Researcher: The target, a Pseudomonas Tsi6 domain-containing protein, offers a largely helical surface where acidic and basic side chains lie among small hydrophobic patches. How can a nanobody cover those patches and still satisfy the charges around them?

The target sequence: MKPTTPLEYVDKALALAIDRQNRIPGFPVYATVIDQLKYIRAVFDGTEKDKSKLHRLTIGTIAAKEFEPTDEALAVALLHVYYIAEQSANGLKIRLPGEK

The starting nanobody: QVQLQESGGGLVQAGGSLRLSCTTSGLTLSNSYLSWFRQAPGEEREFVGAISGDTGGTDYADSVKGRFTISRDNAKNTFYLQMNSLKTEDTAVYYCAALQWDPDNSFDVTLYWGQGTQVTVSS

Modeller: The structures are computed, and so is every outcome, which comes from comparing predicted interfaces with no measurement involved. Each mutant is judged against the template, the best design so far. Numbering runs sequentially along each chain, without an antibody scheme. Mutations are always in the nanobody.

Researcher: What does Y33W/S106R do?

Modeller: It is predicted to be very damaging. In the template, Y33 of CDR1 lies against target D11, K12 and A15, while S106 of CDR3 hydrogen bonds to target T47. Both replacements are larger and may crowd their sites, but the mutant has no reliable placement to show this.

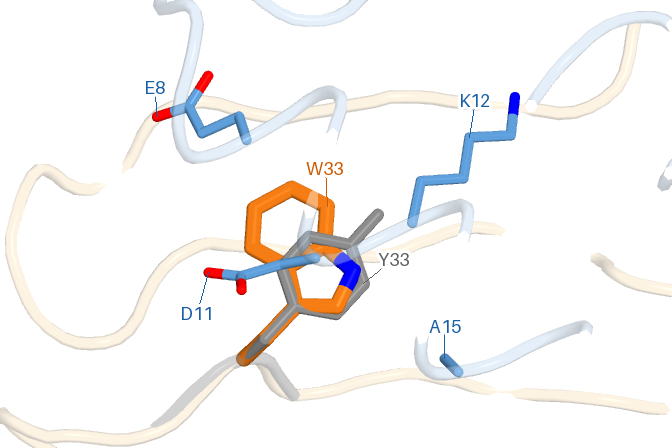
Y33W overlaid on the template's pose near target D11, K12 and A15, with the old side chain gray, the new one orange and target residues blue. Here and below, any dashes link polar atoms that lie close in one sampled model; the text counts only contacts that most of the models share.

Researcher: And S52Y/F107Q?

Modeller: Computed binding goes down sharply. In CDR2, Y52 keeps serine's contact with target E8 and adds P3. In CDR3, Q107 retains the backbone hydrogen bond to target K38 but loses the phenyl ring's packing against K38, Y39 and A42. Nanobody L99, S106 and V109 also lose contacts, so removing the ring may loosen the whole loop, although Y52 could contribute.

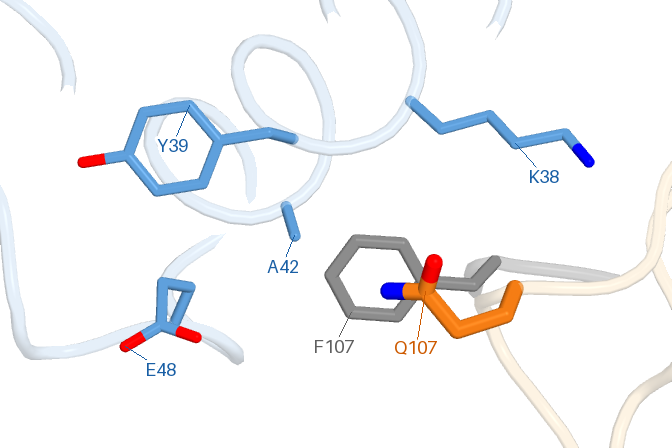
F107Q beside target K38, Y39 and A42.

Researcher: How does D59L/L99N fare?

Modeller: It scores far below the template, with no dependable pose. D59 in CDR2 forms a salt bridge with target K12 and touches K2 and P3, while L99 in CDR3 rests on target D11 and L14. Leucine cannot pair with a charge, and asparagine offers less hydrophobic surface, so either mutation could be costly.

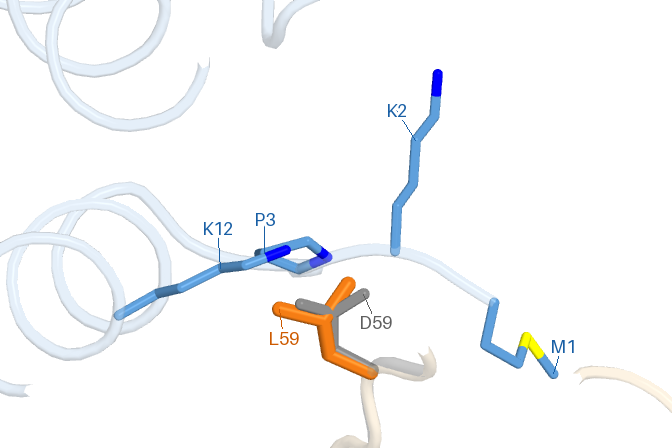
D59L overlaid on the template's pose near target K2, P3 and K12.

Researcher: What about S52D/T55N/W101Y?

Modeller: The calculation strongly disfavors it and settles on no clear pose. Template S52 touches target E8, T55 hydrogen bonds to that same glutamate, and W101 in CDR3 lies against target R41. Aspartate at 52 might repel E8, and asparagine might miss threonine's bond, but neither effect can be separated from the ring change.

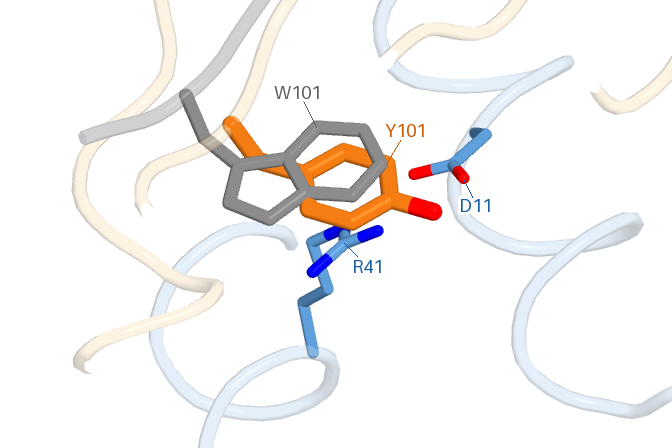
W101Y overlaid on the template's pose near target D11 and R41.

Researcher: Does Y33K/S106M change the picture?

Modeller: This mutant underperforms badly in silico, and its placement is uncertain. Lysine at 33 could in principle pair with target D11, but it would also approach target K12 and forfeit the flat ring. Methionine at 106 lacks the hydroxyl that suits target T47.

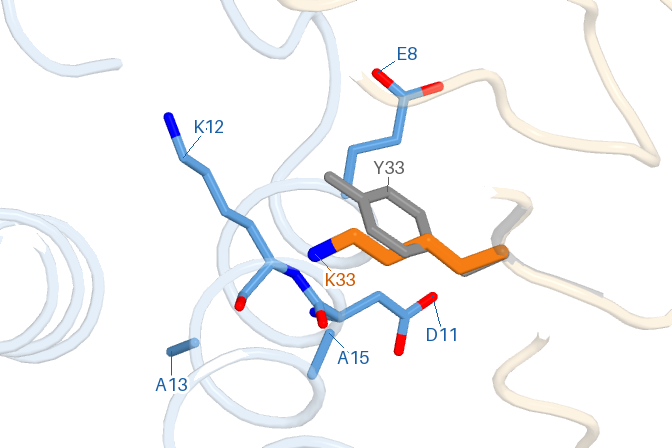
Y33K overlaid on the template's pose near target D11, K12 and A15.

Researcher: What happens with Y33R/L99I?

Modeller: Computed binding drops steeply, and no trustworthy pose emerges. Arginine would face the same mixture of target charges, D11 and K12, that tyrosine covers while staying neutral. Isoleucine keeps position 99 hydrophobic, but it branches closer to the backbone and may fit target L14 differently.

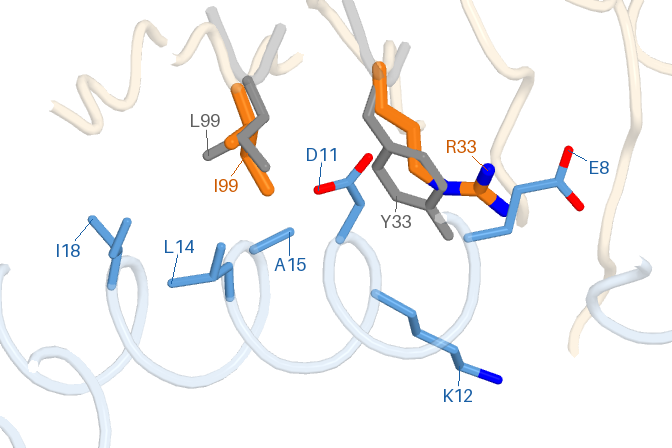
Y33R and L99I overlaid on the template's pose near target D11, K12, L14 and A15.

Researcher: And the opposite charge, in Y33D/L99I?

Modeller: That is also predicted to be highly damaging, again without a settled pose. Aspartate would trade the ring for a short acid near target D11. Neither charge works at 33 in this pairing, but both mutants carry L99I, which could account for both results.

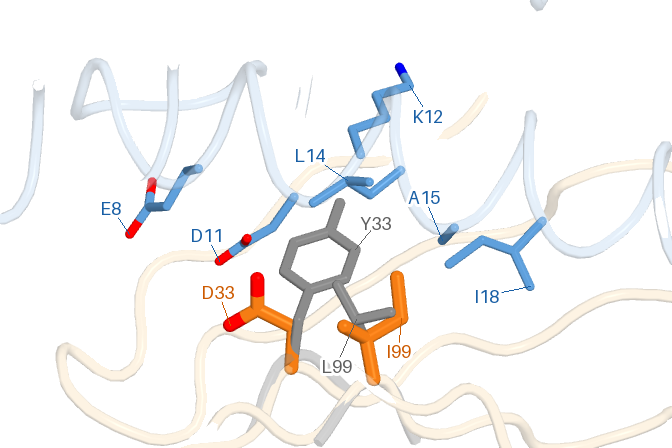
L99I and Y33D overlaid on the template's pose near target D11, K12, L14 and A15.

Researcher: Where does G57H/D59Y/S106V land?

Modeller: Far below the template. G57 in CDR2 only grazes target T4 and E8, and histidine would need room that glycine does not. The other mutations remove the acid facing target K12 and the hydroxyl facing T47. The mutant cannot be placed with confidence, so these remain possible causes.

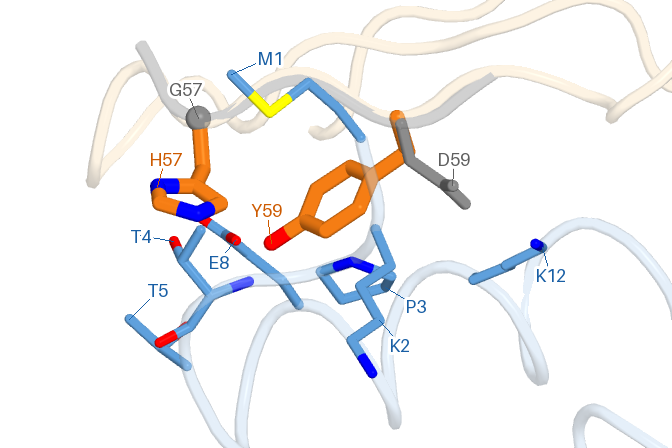
D59Y and G57H overlaid on the template's pose near target P3, T4, E8 and K12.

Researcher: How about S32A/F107Y?

Modeller: It is predicted to be advantageous and becomes the template. Y107 preserves the ring's packing against target K38, Y39 and A42 and gains a hydrogen bond to target E48, though the backbone bond to K38 no longer appears. The likely benefit is a hydroxyl that reaches an acid while the ring stays seated. Position 32 in CDR1 has no consistent target contact either way, but an indirect effect is possible.

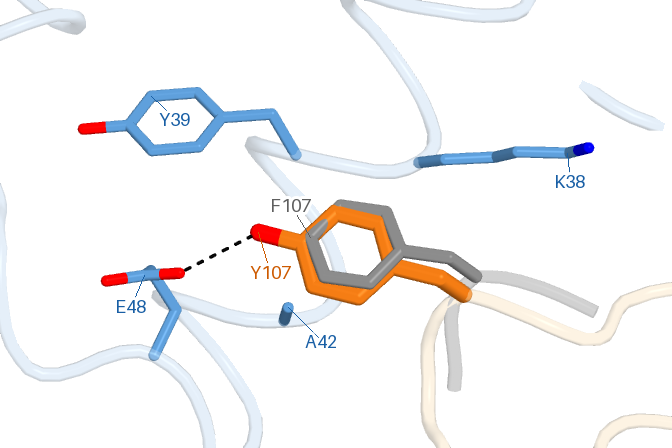
F107Y beside target K38, Y39, A42 and E48.

Researcher: What comes of S52R/V109P?

Modeller: The calculation disfavors it heavily and leaves the pose unresolved. Arginine might seem a natural partner for target E8, but it is much longer than the serine already there. V109 only brushes target K38, so any harm from proline may come through constraining the CDR3 backbone.

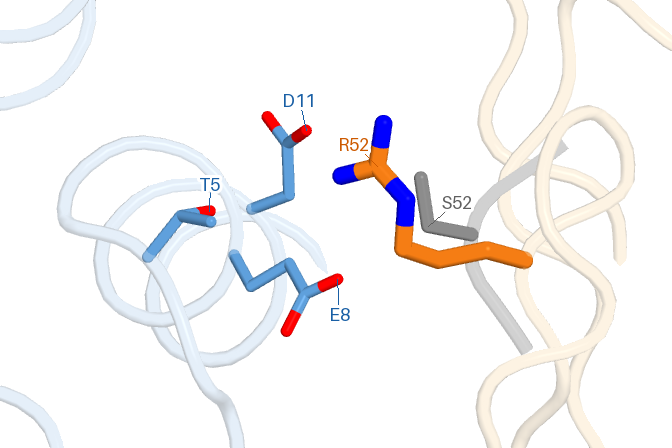
S52R near target T5, E8 and D11.

Researcher: And S52L/L99W/Y107H?

Modeller: Computed binding falls a long way, with no reliable pose. Leucine puts a hydrophobic group by target E8, and tryptophan asks for more space by target D11 and L14. Histidine at 107 is smaller than tyrosine and may neither cover target Y39 and A42 nor reach E48.

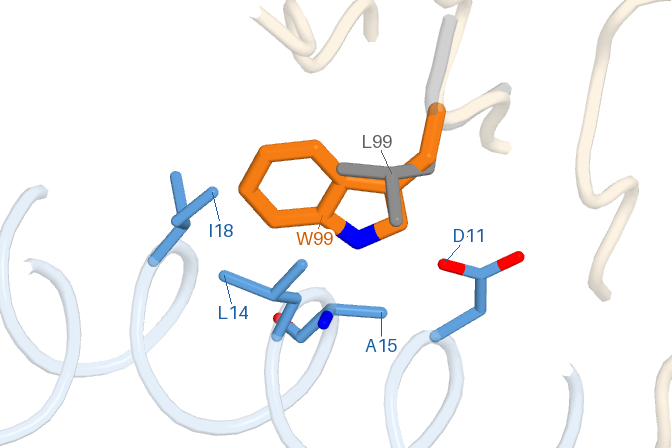
L99W overlaid on the template's pose near target D11, L14, A15 and I18.

Researcher: What does S52N/S106N/Y107S give?

Modeller: A mutant that greatly underperforms in silico and has no clear placement. The asparagines remain polar, though their geometry toward target E8 and T47 would differ from serine's. Serine at 107 keeps a hydroxyl but lacks the ring that packs on the target and carries that group out to its E48.

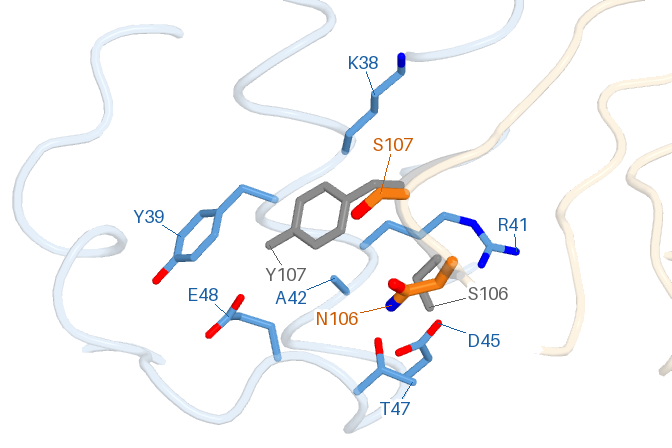
S106N and Y107S overlaid on the template's pose near target K38, Y39, A42, T47 and E48.

Researcher: How does D54S/W101Q/D108I compare?

Modeller: It scores above the template and replaces it, with S32A/F107Y carried along. Q101 still packs against target R41, as tryptophan does, and adds a hydrogen bond, plausibly because its amide oxygen suits arginine's donors. Positions 54 in CDR2 and 108 in CDR3 make no lasting target contact before or after. Removing their negative charges could still matter, so the credit belongs to the set.

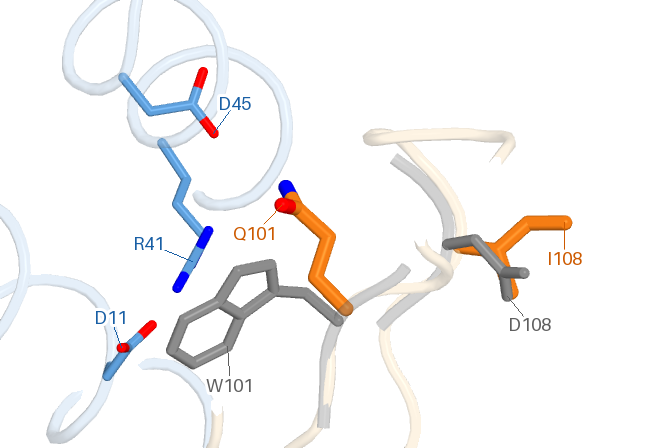
W101Q and D108I near target D11, R41 and D45.

Researcher: What is the effect of T58G/L111F?

Modeller: It is predicted to be severely damaging, and the pose becomes uncertain. L111 in CDR3 fits against target A15, I18 and D19, where a rigid phenyl ring may be too bulky. Nanobody T58 makes only glancing contact with target M1 and K2, but glycine could make CDR2 more flexible.

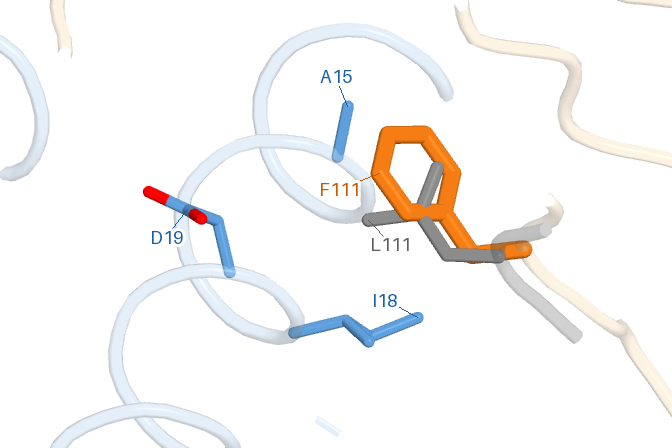
L111F beside target A15, I18 and D19.

Researcher: And D59E/S106I?

Modeller: It scores far below the template. E59 retains both the salt bridge to target K12 and the contact with P3. I106 still touches target T47 but loses serine's hydrogen bond. That is the visible loss, although it may not explain so large a drop, and the longer acid could carry its own cost.

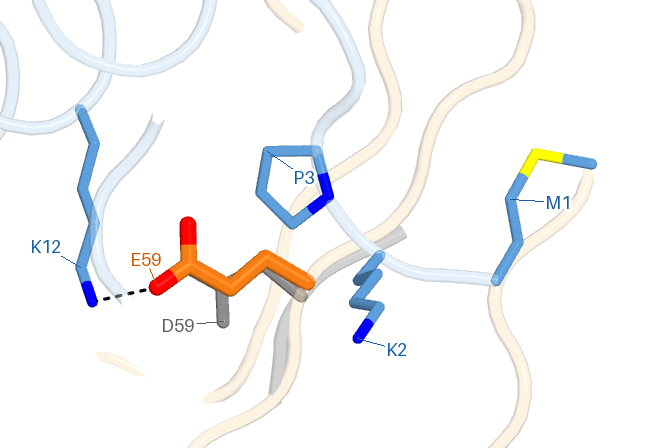
D59E beside target P3 and K12.

Researcher: What about Y33A/S106N?

Modeller: Computed binding goes down greatly, with no convincing pose. Alanine removes the ring that now covers target D11 and K12, and asparagine may not reproduce serine's bond to target T47. Every replacement for Y33 comes with another mutation, so its importance remains an inference.

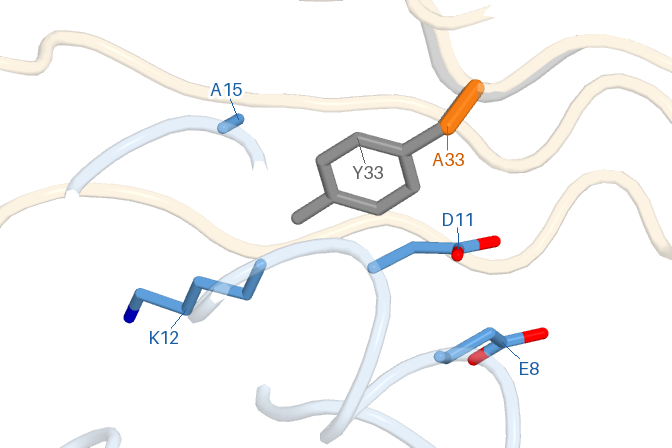
Y33A overlaid on the template's pose near target D11, K12 and A15.

Researcher: How does D59H/L99F/Y107W behave?

Modeller: The calculation strongly disfavors it, and the nanobody adopts a different pose. H59 leaves target K12 for P25, and F99 moves from target D11 and L14 to P28 and V29. W107 hydrogen bonds to target D35 and the backbone of target T58, and packs against neighbors including Y39, K53 and R56. These new contacts do not make up for the original arrangement, which the lost salt bridge and larger rings may disrupt.

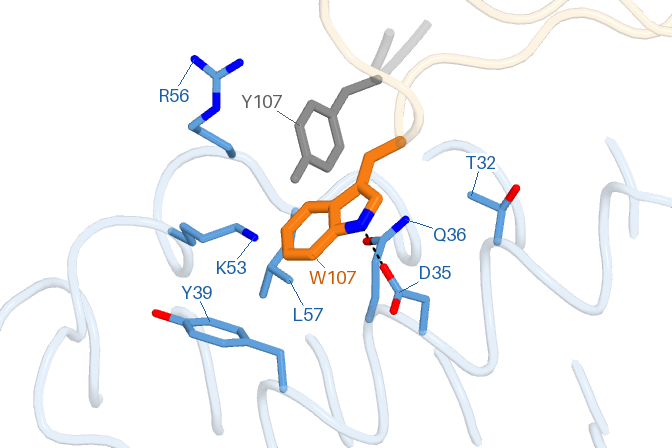
Y107W near target D35, Y39, K53 and R56, with the template overlaid on the mutant's pose.

Researcher: And Q101W/Y107F/V109I?

Modeller: It underperforms in silico by a wide margin. W101 keeps contact with target R41 but loses the hydrogen bond. F107 still touches target K38 and A42 but loses Y39 and the bond to E48, while I109 meets K38 as valine does. This supports a role for the glutamine and tyrosine, without separating them from each other or from V109I.

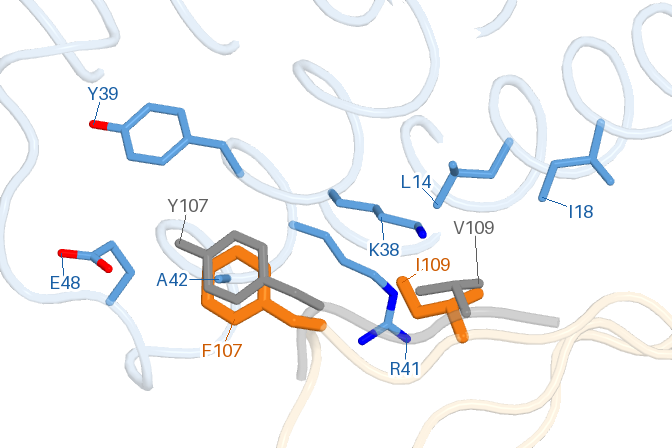
Y107F and V109I near target K38, Y39, A42 and E48.

Researcher: Which design is best overall?

Modeller: The one carrying S32A/D54S/W101Q/F107Y/D108I. It scores far above the starting nanobody and has a confidently predicted interface, though whether it really binds is unknown.

Its sequence: QVQLQESGGGLVQAGGSLRLSCTTSGLTLSNAYLSWFRQAPGEEREFVGAISGSTGGTDYADSVKGRFTISRDNAKNTFYLQMNSLKTEDTAVYYCAALQQDPDNSYIVTLYWGQGTQVTVSS

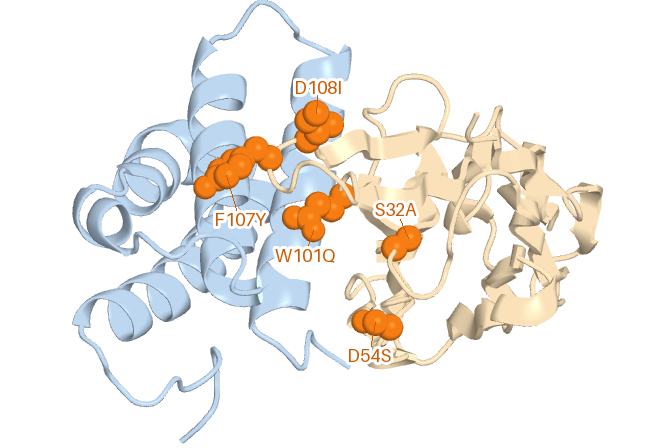
The whole final complex, with the target pale blue, the nanobody pale orange and side chains that differ from the start as orange spheres.

Researcher: What does this target want from a binder?

Modeller: The predictions favor hydrophobic packing edged with well-placed polar groups. In CDR3, that means tyrosine at 107, covering target K38, Y39 and A42 while reaching E48, glutamine at 101 for target R41, and serine at 106 for target T47. Leucines at 99 and 111 suit the target patch around L14, A15 and I18. In the other loops, the favored design keeps Y33 over target D11 and K12, small hydroxyl residues at 52 and 55 by target E8, and aspartate at 59 for target K12.

The framework also takes part, though no mutant tests it. Nanobody F37 and F47 cover target L16, nanobody E44 pairs with target R23, and nanobody R45 and W113 meet target D19.

The calculations disfavor combinations that add bulk at 52, 99 or 111, replace the ring at 33 or 107, or give up the polar contacts at 59 and 106. Because every mutant combines mutations, these preferences are firmer for the combinations than for any single residue.